The target is an ABM domain-containing protein from Colletotrichum.

Target sequence: MTAQPVTLWCTLHPAKGREDELRQVLLDLAANVHKVESTCLRYEVFEKSGHSTDPSGVVFHLLEQWPAQADLDRHTQREWLVAVRQRFNDGLLAKDELIENVSKMGGFASRS

Starting minibinder sequence: MSEEEREFFREFLEEMEEVARRAEELGLDPETVARNLGRAARYYAYMYARRFRGSADGLPPPFI

Predicted starting complex, target first:
């Protein structure tokens, strides 16, 4: 059996007043992944719509997909990603990040 | 314990000491320190499982 892709659904809540900072951090990360990690299948960042009426405030999500676990392992050890973890320790988030392994149940990504 | 495992454990202890040092330096409250220690622990637990057991089944990935 060939290795299965690893798919992650991530949720981040920026600390009050640091929403633009986290937004930029995530965009910069996505750019680095795109430039450096050519085997990555997906690394998409979303801002939840309607946050002006959401009692939780601004919410960001990521959809990540890696061809195999080894690709994810290399990603997690990137020096620039380690640096972002340190910024999280300095209060960039309102609560701990939530990172979930997910499996595709079905559906389609694009019409052919 | 293998030499690779000793080095891994040493790195983990160094990270924990750094979290404690920053807490004292910045006067961080206990709940913040606990969260930061937890983040470090989750990262190292995941990486240990991957590196030395070849599987992280049941552990969430440690970061985005």
């Amino acid at each position: 059996m060939t290795a299965q892709p690893v798919t992650l659904w991530c949720t981040l809540h920026p600390a009050k007043g640091r929403e633009d900072e986290l937004r930029q951090v995530l965009l910069d990360l996505a750019a680095n992944v795109h430039k450096v990690e050519s085997t990555c299948l997906r690394y998409e960042v979303f801002e939840k719509s309607g946050h002006s009426t959401d009692p939780s405030g601004v919410v960001f999500h990521l959809l990540e997909q890696w061809p195999a676990q080894a690709d994810l392992d290399r990603h997690t050890q990137r020096e620039w990603l380690v640096a972002v973890r340190q910024r999280f320790n300095d209060g960039l988030l309102a609560k701990d990040e939530l990172i979930e392994n997910v499996s595709k149940m079905g559906g389609f990504a694009s019409r052919s | 314990m293998s030499e690779e495992e000793r080095e891994f454990f040493r790195e983990f202890l160094e990270e924990m000491e750094e979290v404690a040092r920053r807490a004292e330096e910045l006067g961080l409250d206990p709940e913040t320190v606990a969260r930061n220690l937890g983040r470090a622990a989750r990262y190292y637990a995941y990486m240990y499982a991957r590196r030395f057991r070849g599987s992280a089944d049941g552990l969430p990935p440690p970061f985005i």

All structures and binding outcomes here are computer predictions, not experimental measurements.

## Step 1: The C-terminal loop

P61V/F63K/I64Y is predicted to weaken binding relative to the starting design, which remains the parent. In the parent's loop, P61 rests against target L8, L72, I99 and N101, F63 against target L81, V84, R85 and F88, and I64 among target C10, L12, L29, L62, F88 and I99. The variant has no reliable pose, but a charged lysine and a bulky tyrosine plausibly fit these largely nonpolar surroundings poorly.

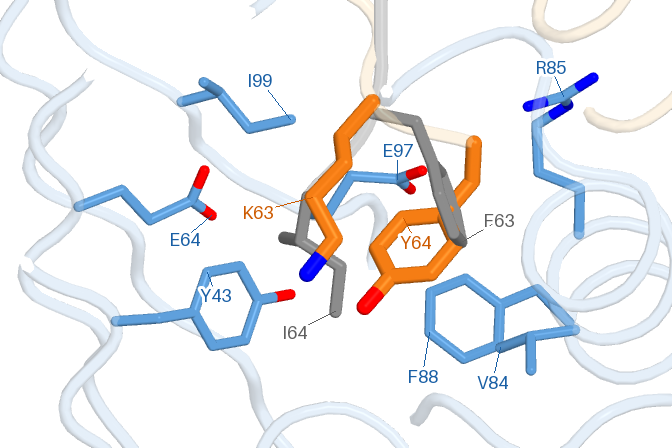
I64Y and F63K laid onto the parent's pose near target V84, R85, F88 and I99, with old side chains gray, new ones orange and target residues blue. Only one of the repeated predictions is pictured each time, with dashes for its possible hydrogen bonds; only those that persist from model to model count as bonds in the text.

## Step 2: Two arginines and a ring

With R35Y/R39Q/F63W, predicted binding is much weaker. On the parent's second helix, R35 only grazes target D96, whereas R39 forms salt bridges with target D96 and E97 and a hydrogen bond with N89. Glutamine cannot supply that charge, and tryptophan may be too large for the space F63 fills. The variant's placement is uncertain, so both explanations are tentative.

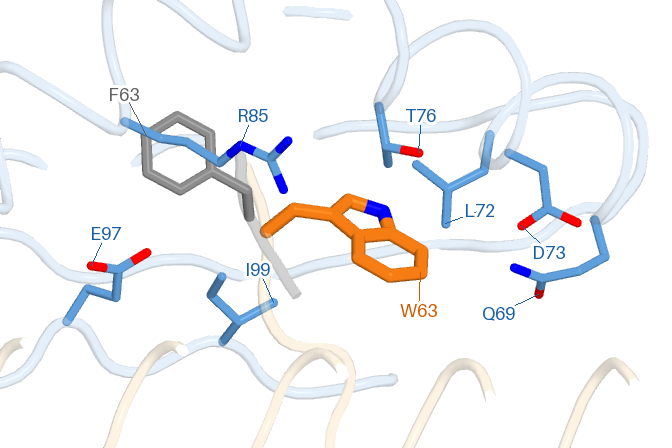
F63W with target L72, T76, R85 and I99.

## Step 3: Positions 35, 43 and 62

R35M/Y43F/P62V makes the modelled interaction stronger and becomes the parent. Binder M35 lies against target K95 and D96, where arginine made only a glancing contact. Binder F43 keeps the tyrosine's contact with target R85 and adds T76, which V62 touches more lightly than the proline did.

Closer nonpolar packing along the helix may explain the gain, though no change is tested alone. It comes even though binder P61 loses target L72 and the backbone of binder I64 loses its hydrogen bond to target Y43.

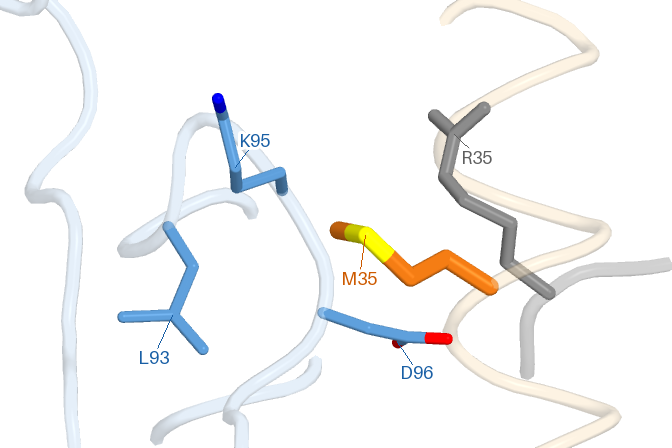
R35M with target L93, K95 and D96.

## Step 4: Aromatics at 26, 42 and 63

The modelled interaction gets far weaker with L26F/R42Y/F63Y, and no dependable pose emerges. In the parent, L26 on the first helix meets target D90, and R42 on the second pairs with target D96. Tyrosine cannot form that salt bridge, while at binder position 63 it brings a hydroxyl into mostly nonpolar surroundings. Either could contribute.

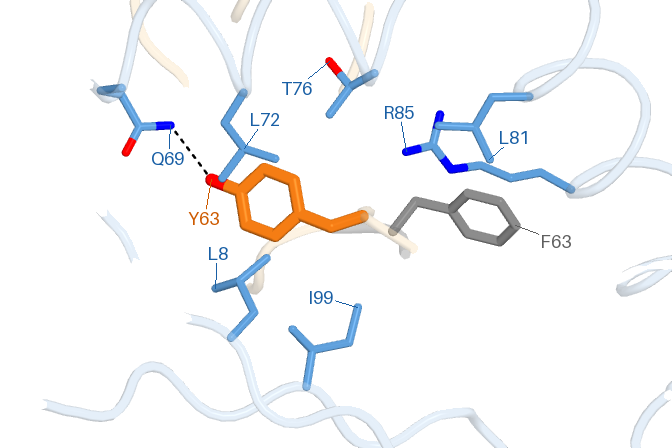
F63Y with target L72, T76, L81 and R85.

## Step 5: Both helices and the loop

Predicted binding is stronger with L26I/T32N/R50L/P61E, and all four changes carry forward. Binder I26 keeps the contact with target D90, and N32 brushes target L93 as well as G91. Binder L50 gives up arginine's salt bridge to target D73 but lies against both D73 and Q77.

Binder E61 trades contacts with target L8 and N101 for one with L72 and a hydrogen bond to Q69, while bringing its negative charge near D73. Binder F43 also loses target T76. These mixed contacts do not reveal which change helps.

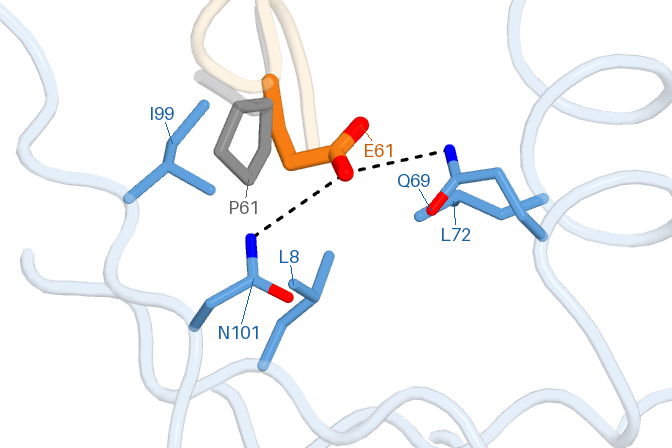
P61E with target L8, Q69, L72, I99 and N101.

## Step 6: Positions 43, 63 and 64

F43Y/F63K/I64L is predicted to weaken binding sharply, leaving the parent in place. The variant cannot be positioned with confidence. Binder position 43, beside target R85, merely returns to its starting residue, so the loop changes seem likelier causes. Lysine removes the ring next to target L81, V84 and F88, and leucine branches differently from the isoleucine nestled among target C10, L29 and L62.

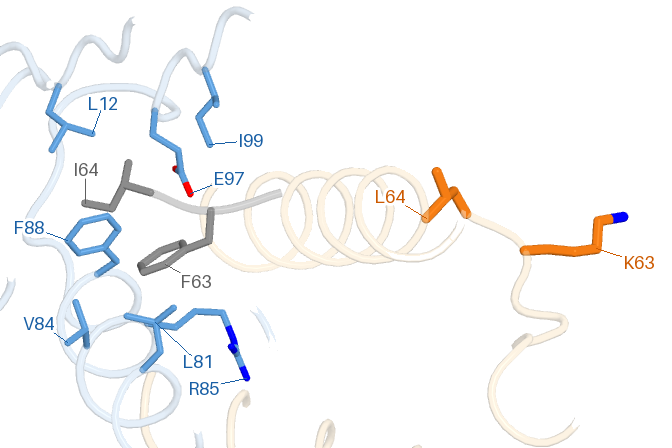
I64L and F63K laid onto the parent's pose near target L12, L81, V84, F88 and I99.

## Step 7: The second helix and the terminus

For N36S/R39Y/Y46Q/I64V, predicted binding is far weaker and the pose is unresolved. The parent's N36 and R39 both hydrogen-bond to target N89, R39 also pairs with target D96 and E97, and Y46 hydrogen-bonds to target D73. Losing the arginine's charge may be costly, and valine would fill less of the hydrophobic pocket around binder position 64.

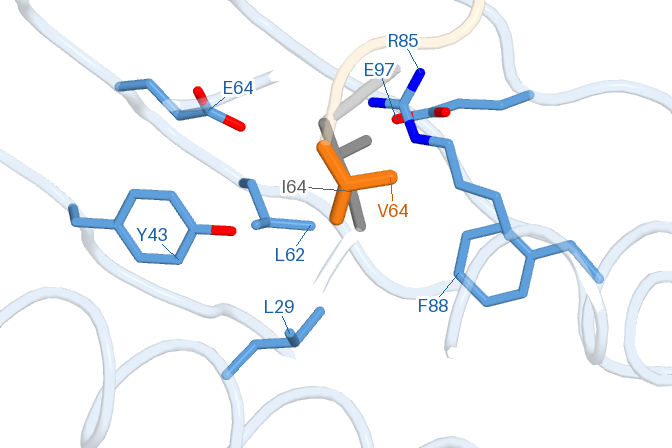
I64V with target L29, Y43, L62 and F88.

## Step 8: Two loop positions

L28T/F63R leaves the modelled interaction much weaker, with no trustworthy pose. The parent's L28, between the helices, only skims target N89, D90 and G91, so suspicion falls mainly on F63R. It would put a positive charge beside target R85 and the nonpolar L81, V84 and F88.

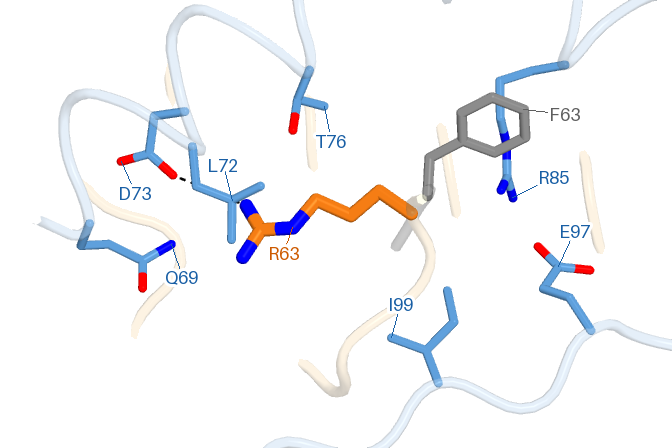
F63R with target L72, D73, T76 and R85.

## Step 9: Along the two helices

Predicted binding weakens greatly with R22K/R42M/M47E/L50V. The parent's R22 and R42 form salt bridges with target D90 and D96, while M47 and L50 both meet target Q77. Methionine cannot keep the D96 pairing, and the new glutamate may sit unfavorably near target D73. Without a credible pose for the variant, these remain guesses.

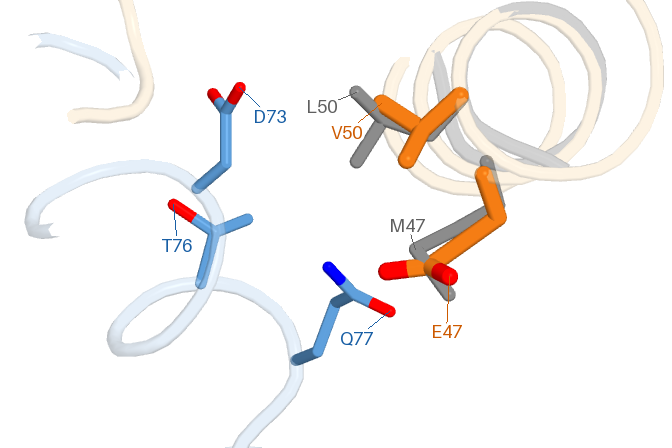
L50V and M47E laid onto the parent's pose near target D73, T76 and Q77.

## Step 10: Positions 30 and 61

P30E/E61P is predicted to strengthen binding, and this variant is the new parent. Binder position 30 has no stable target contact with either residue. Restored binder P61 gives up target Q69 and L72, regains L8 and N101, and removes the negative charge near D73. Binder F43 also recovers target T76.

Relief of charge repulsion is a reasonable explanation, which would suggest that step 5 gained despite its glutamate. An indirect effect of P30E cannot be excluded.

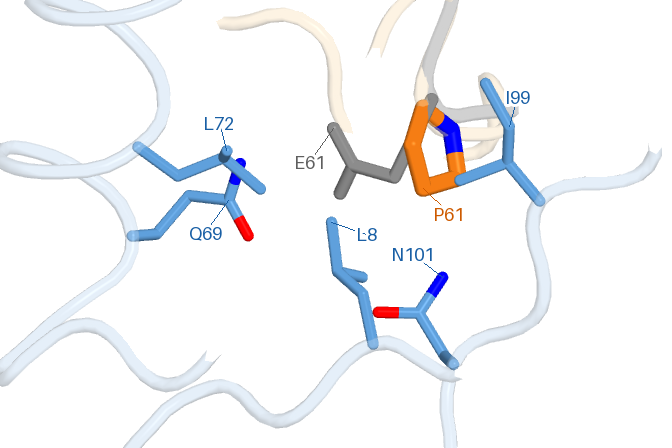
E61P with target L8, Q69, L72, I99 and N101.

## Step 11: Positions 28, 31, 50 and 63

With L28R/E31Q/L50I/F63Y, the modelled interaction gets much weaker. Binder R28 gains a hydrogen bond to the backbone of target N89, I50 adds target Q77, and Q31 grazes target A94 just as glutamate did. However, binder Y63 keeps only target L81 and R85, losing V84 and F88, and binder I26 and F43 lose target D90 and T76 respectively. A poorly seated ring may outweigh the new contacts.

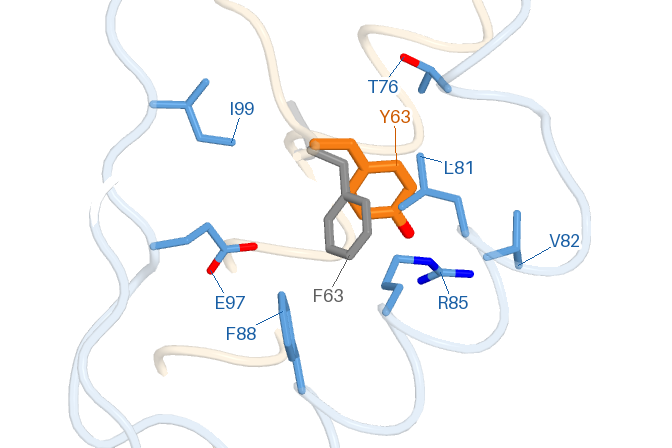
F63Y with target L81, R85, F88 and I99.

## Step 12: Positions 19, 32 and 50

Predicted binding is weaker for V19S/N32A/L50I. The smaller binder residues S19 and A32 lose light contacts with target N89 and with G91 and L93, respectively, while I50 again adds target Q77. Elsewhere, binder Y46 gains a hydrogen bond to target Q69, but R42 loses its salt bridge to target D96. That indirect loss may contribute to the decline.

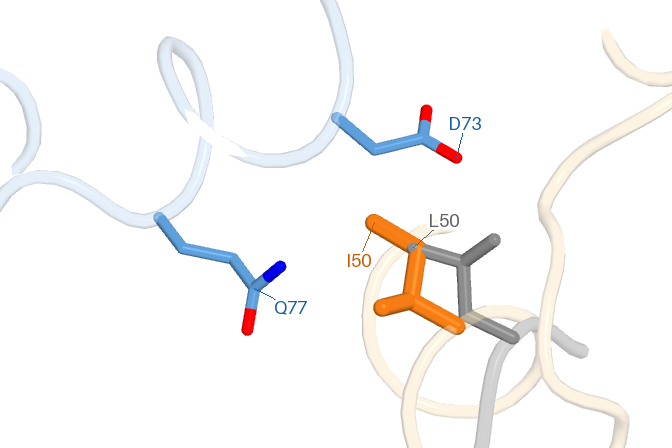
L50I with target D73 and Q77.

## Step 13: Positions 22, 36 and 47

R22K/N36S/M47Y weakens the modelled interaction. Binder S36 preserves the hydrogen bond to the backbone of target N89, and Y47 still meets target Q77. Binder K22, though positive, does not hold arginine's salt bridge to target D90, perhaps because it has less reach. Binder R42 also loses target D96, so weaker charge pairing is a plausible cause.

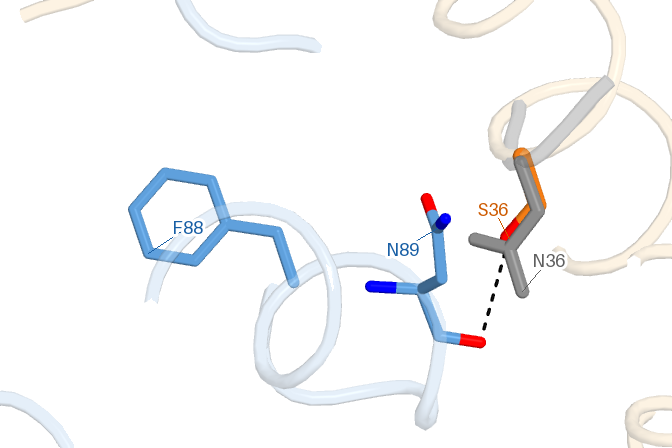
N36S with target F88 and N89.

## Step 14: Positions 35, 42 and 61

M35Y/R42Y/P61N is predicted to weaken binding substantially, and the variant finds no convincing placement. It replaces the methionine against target K95 and D96, removes the arginine paired with D96, and puts a polar side chain where proline met target L8 and I99. Their separate effects are unknown.

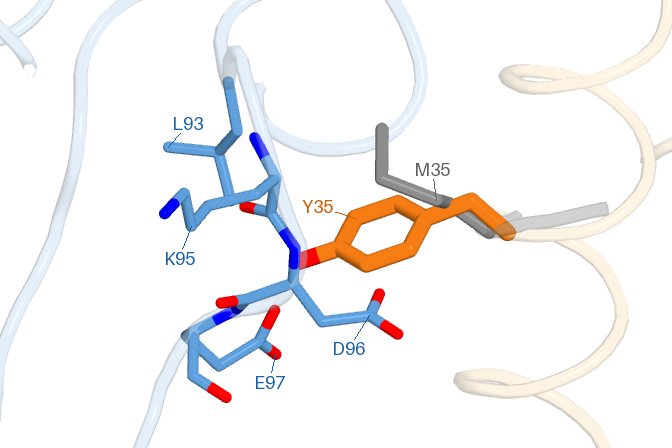
M35Y laid onto the parent's pose near target L93, K95, D96 and E97.

## Step 15: Early in the second helix

The modelled interaction is far weaker with N32H/M35Y/N36Q. Binder H32 gains a hydrogen bond to the backbone of target A94, and Y35 retains target K95 and D96. The longer Q36 still touches target N89 but no longer hydrogen-bonds to its backbone.

Binder E15 gains bonds to target R85 and N89, while I26 and F43 lose target D90 and T76. This suggests that the helices shift, though the contacts alone hardly explain so large a drop.

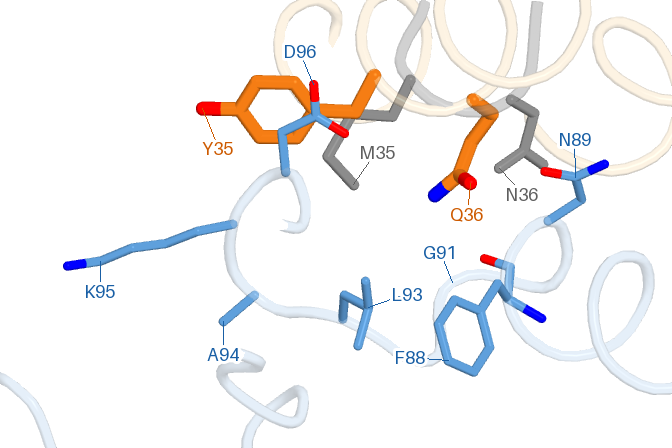
M35Y and N36Q with target N89, G91, K95 and D96.

## Step 16: Positions 26, 36 and 39

I26L/N36E/R39M makes predicted binding much weaker. Binder L26 keeps target D90, and E36 hydrogen-bonds to the backbone of target G91 instead of N89. Binder M39 only brushes its neighbors, losing arginine's close contact with target F88, hydrogen bond to N89 and salt bridge to E97. Removing a positive charge and adding a negative one probably suits this acidic stretch of the target poorly.

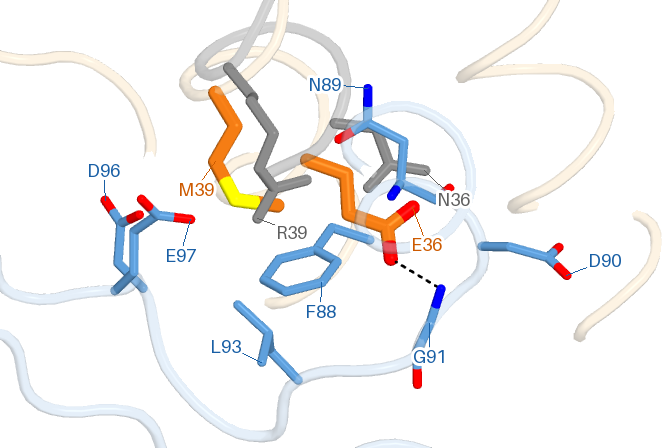
R39M and N36E with target F88, N89, G91, D96 and E97.

## Step 17: Positions 22, 28, 39 and 46

With R22Y/L28I/R39I/Y46W, predicted binding falls steeply and the pose is unreliable. The parent's L28 is peripheral, but its R22 and R39 pair with target D90 and E97, and Y46 offers its hydroxyl to target D73. The replacements can form neither salt bridge, and tryptophan presents its hydrogen-bond donor differently, all of which could matter.

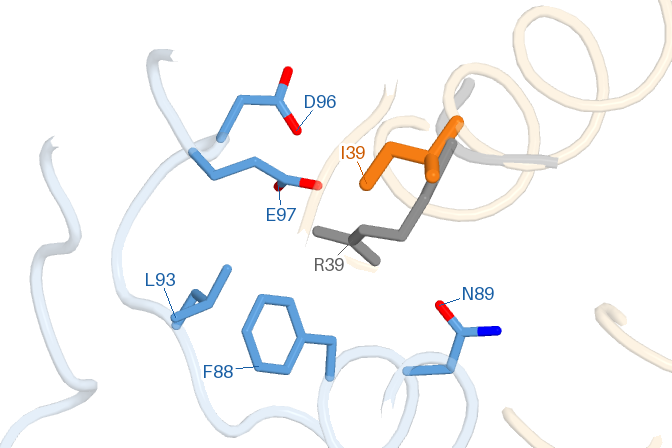
R39I laid onto the parent's pose near target F88, N89, D96 and E97.

## Step 18: Positions 28, 39 and 64

The modelled interaction gets far weaker with L28K/R39Y/I64Q. No well-defined pose is available to show why. Binder position 39 again loses the charge that pairs with target E97, and glutamine at binder position 64 would bury a polar amide among target C10, L29, L62, F88 and I99.

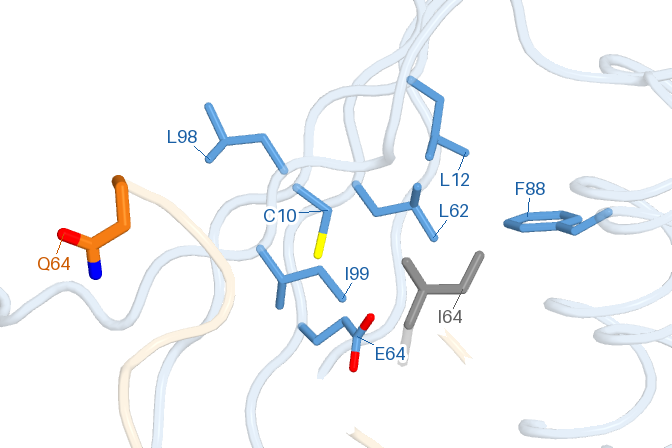
I64Q laid onto the parent's pose near target C10, L12, L62, F88 and I99.

## Step 19: Positions 22, 36, 43 and 46

R22A/N36V/F43Y/Y46L is predicted to weaken binding considerably. Binder A22 no longer reaches target D90. Binder V36 and L46 still touch target N89 and T76, but cannot make the side-chain hydrogen bonds to N89 and D73. Binder Y43 loses target T76, and M47 loses target Q77. New backbone hydrogen bonds, from binder A56 to target D73 and binder I64 to target Y43, apparently do not compensate.

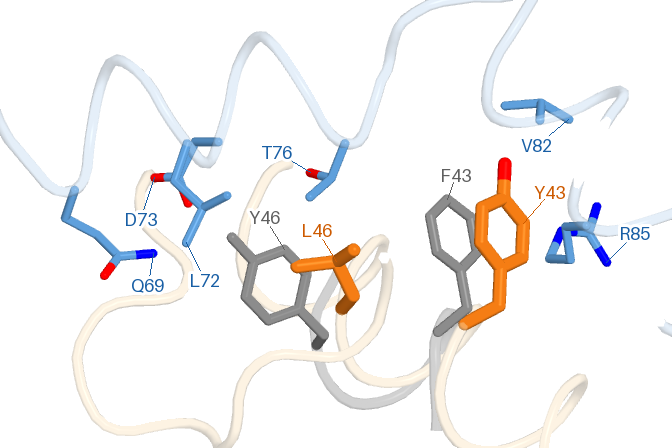
Y46L and F43Y with target D73, T76 and R85.

## What this target wants

The best design comes from step 10. It carries L26I/P30E/T32N/R35M/Y43F/R50L/P62V relative to the start, with much stronger predicted binding and a confidently modelled interface.

Final sequence: MSEEEREFFREFLEEMEEVARRAEEIGLDEENVAMNLGRAARFYAYMYALRFRGSADGLPPVFI

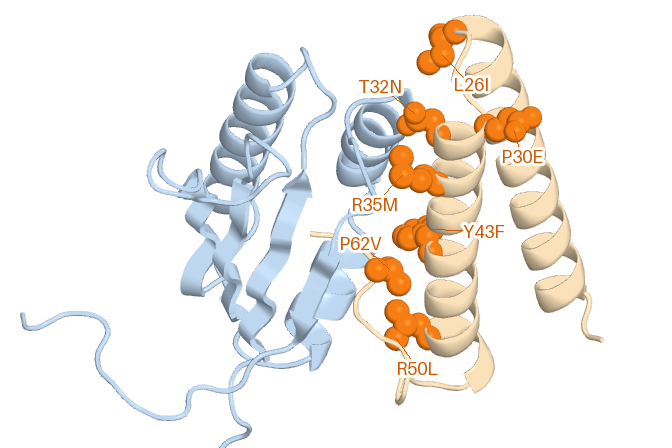
The final complex, with the target pale blue, the binder pale orange and side chains that differ from the start as orange spheres.

Because changes always come in groups, preferences at single positions are inferences. The predictions favor a nonpolar C-terminal loop on the binder: P61 against target L8, I99 and N101, F63 against L81, V84, R85 and F88, and I64 in the pocket of C10, L29, L62, F88 and I99. Every variant that replaces binder F63 or I64 has weaker predicted binding, even when the replacement is similar.

Along the binder's helices, the predictions favor arginines at 22, 39 and 42, paired with target D90, E97 and D96. They also favor a short hydrogen-bond donor at 36 for the backbone of target N89, and tyrosine at 46 for target D73. Nonpolar side chains complete the surface, with binder I26 at target D90, M35 at K95 and D96, F43 at T76 and R85, M47 at Q77 and L50 at D73.

The predictions argue against adding polarity or changing shape at binder positions 63 and 64, giving up those arginines, or placing acidic side chains near the target's acidic residues. New hydrogen bonds at the edge of the interface appear to be a poor trade for these established contacts.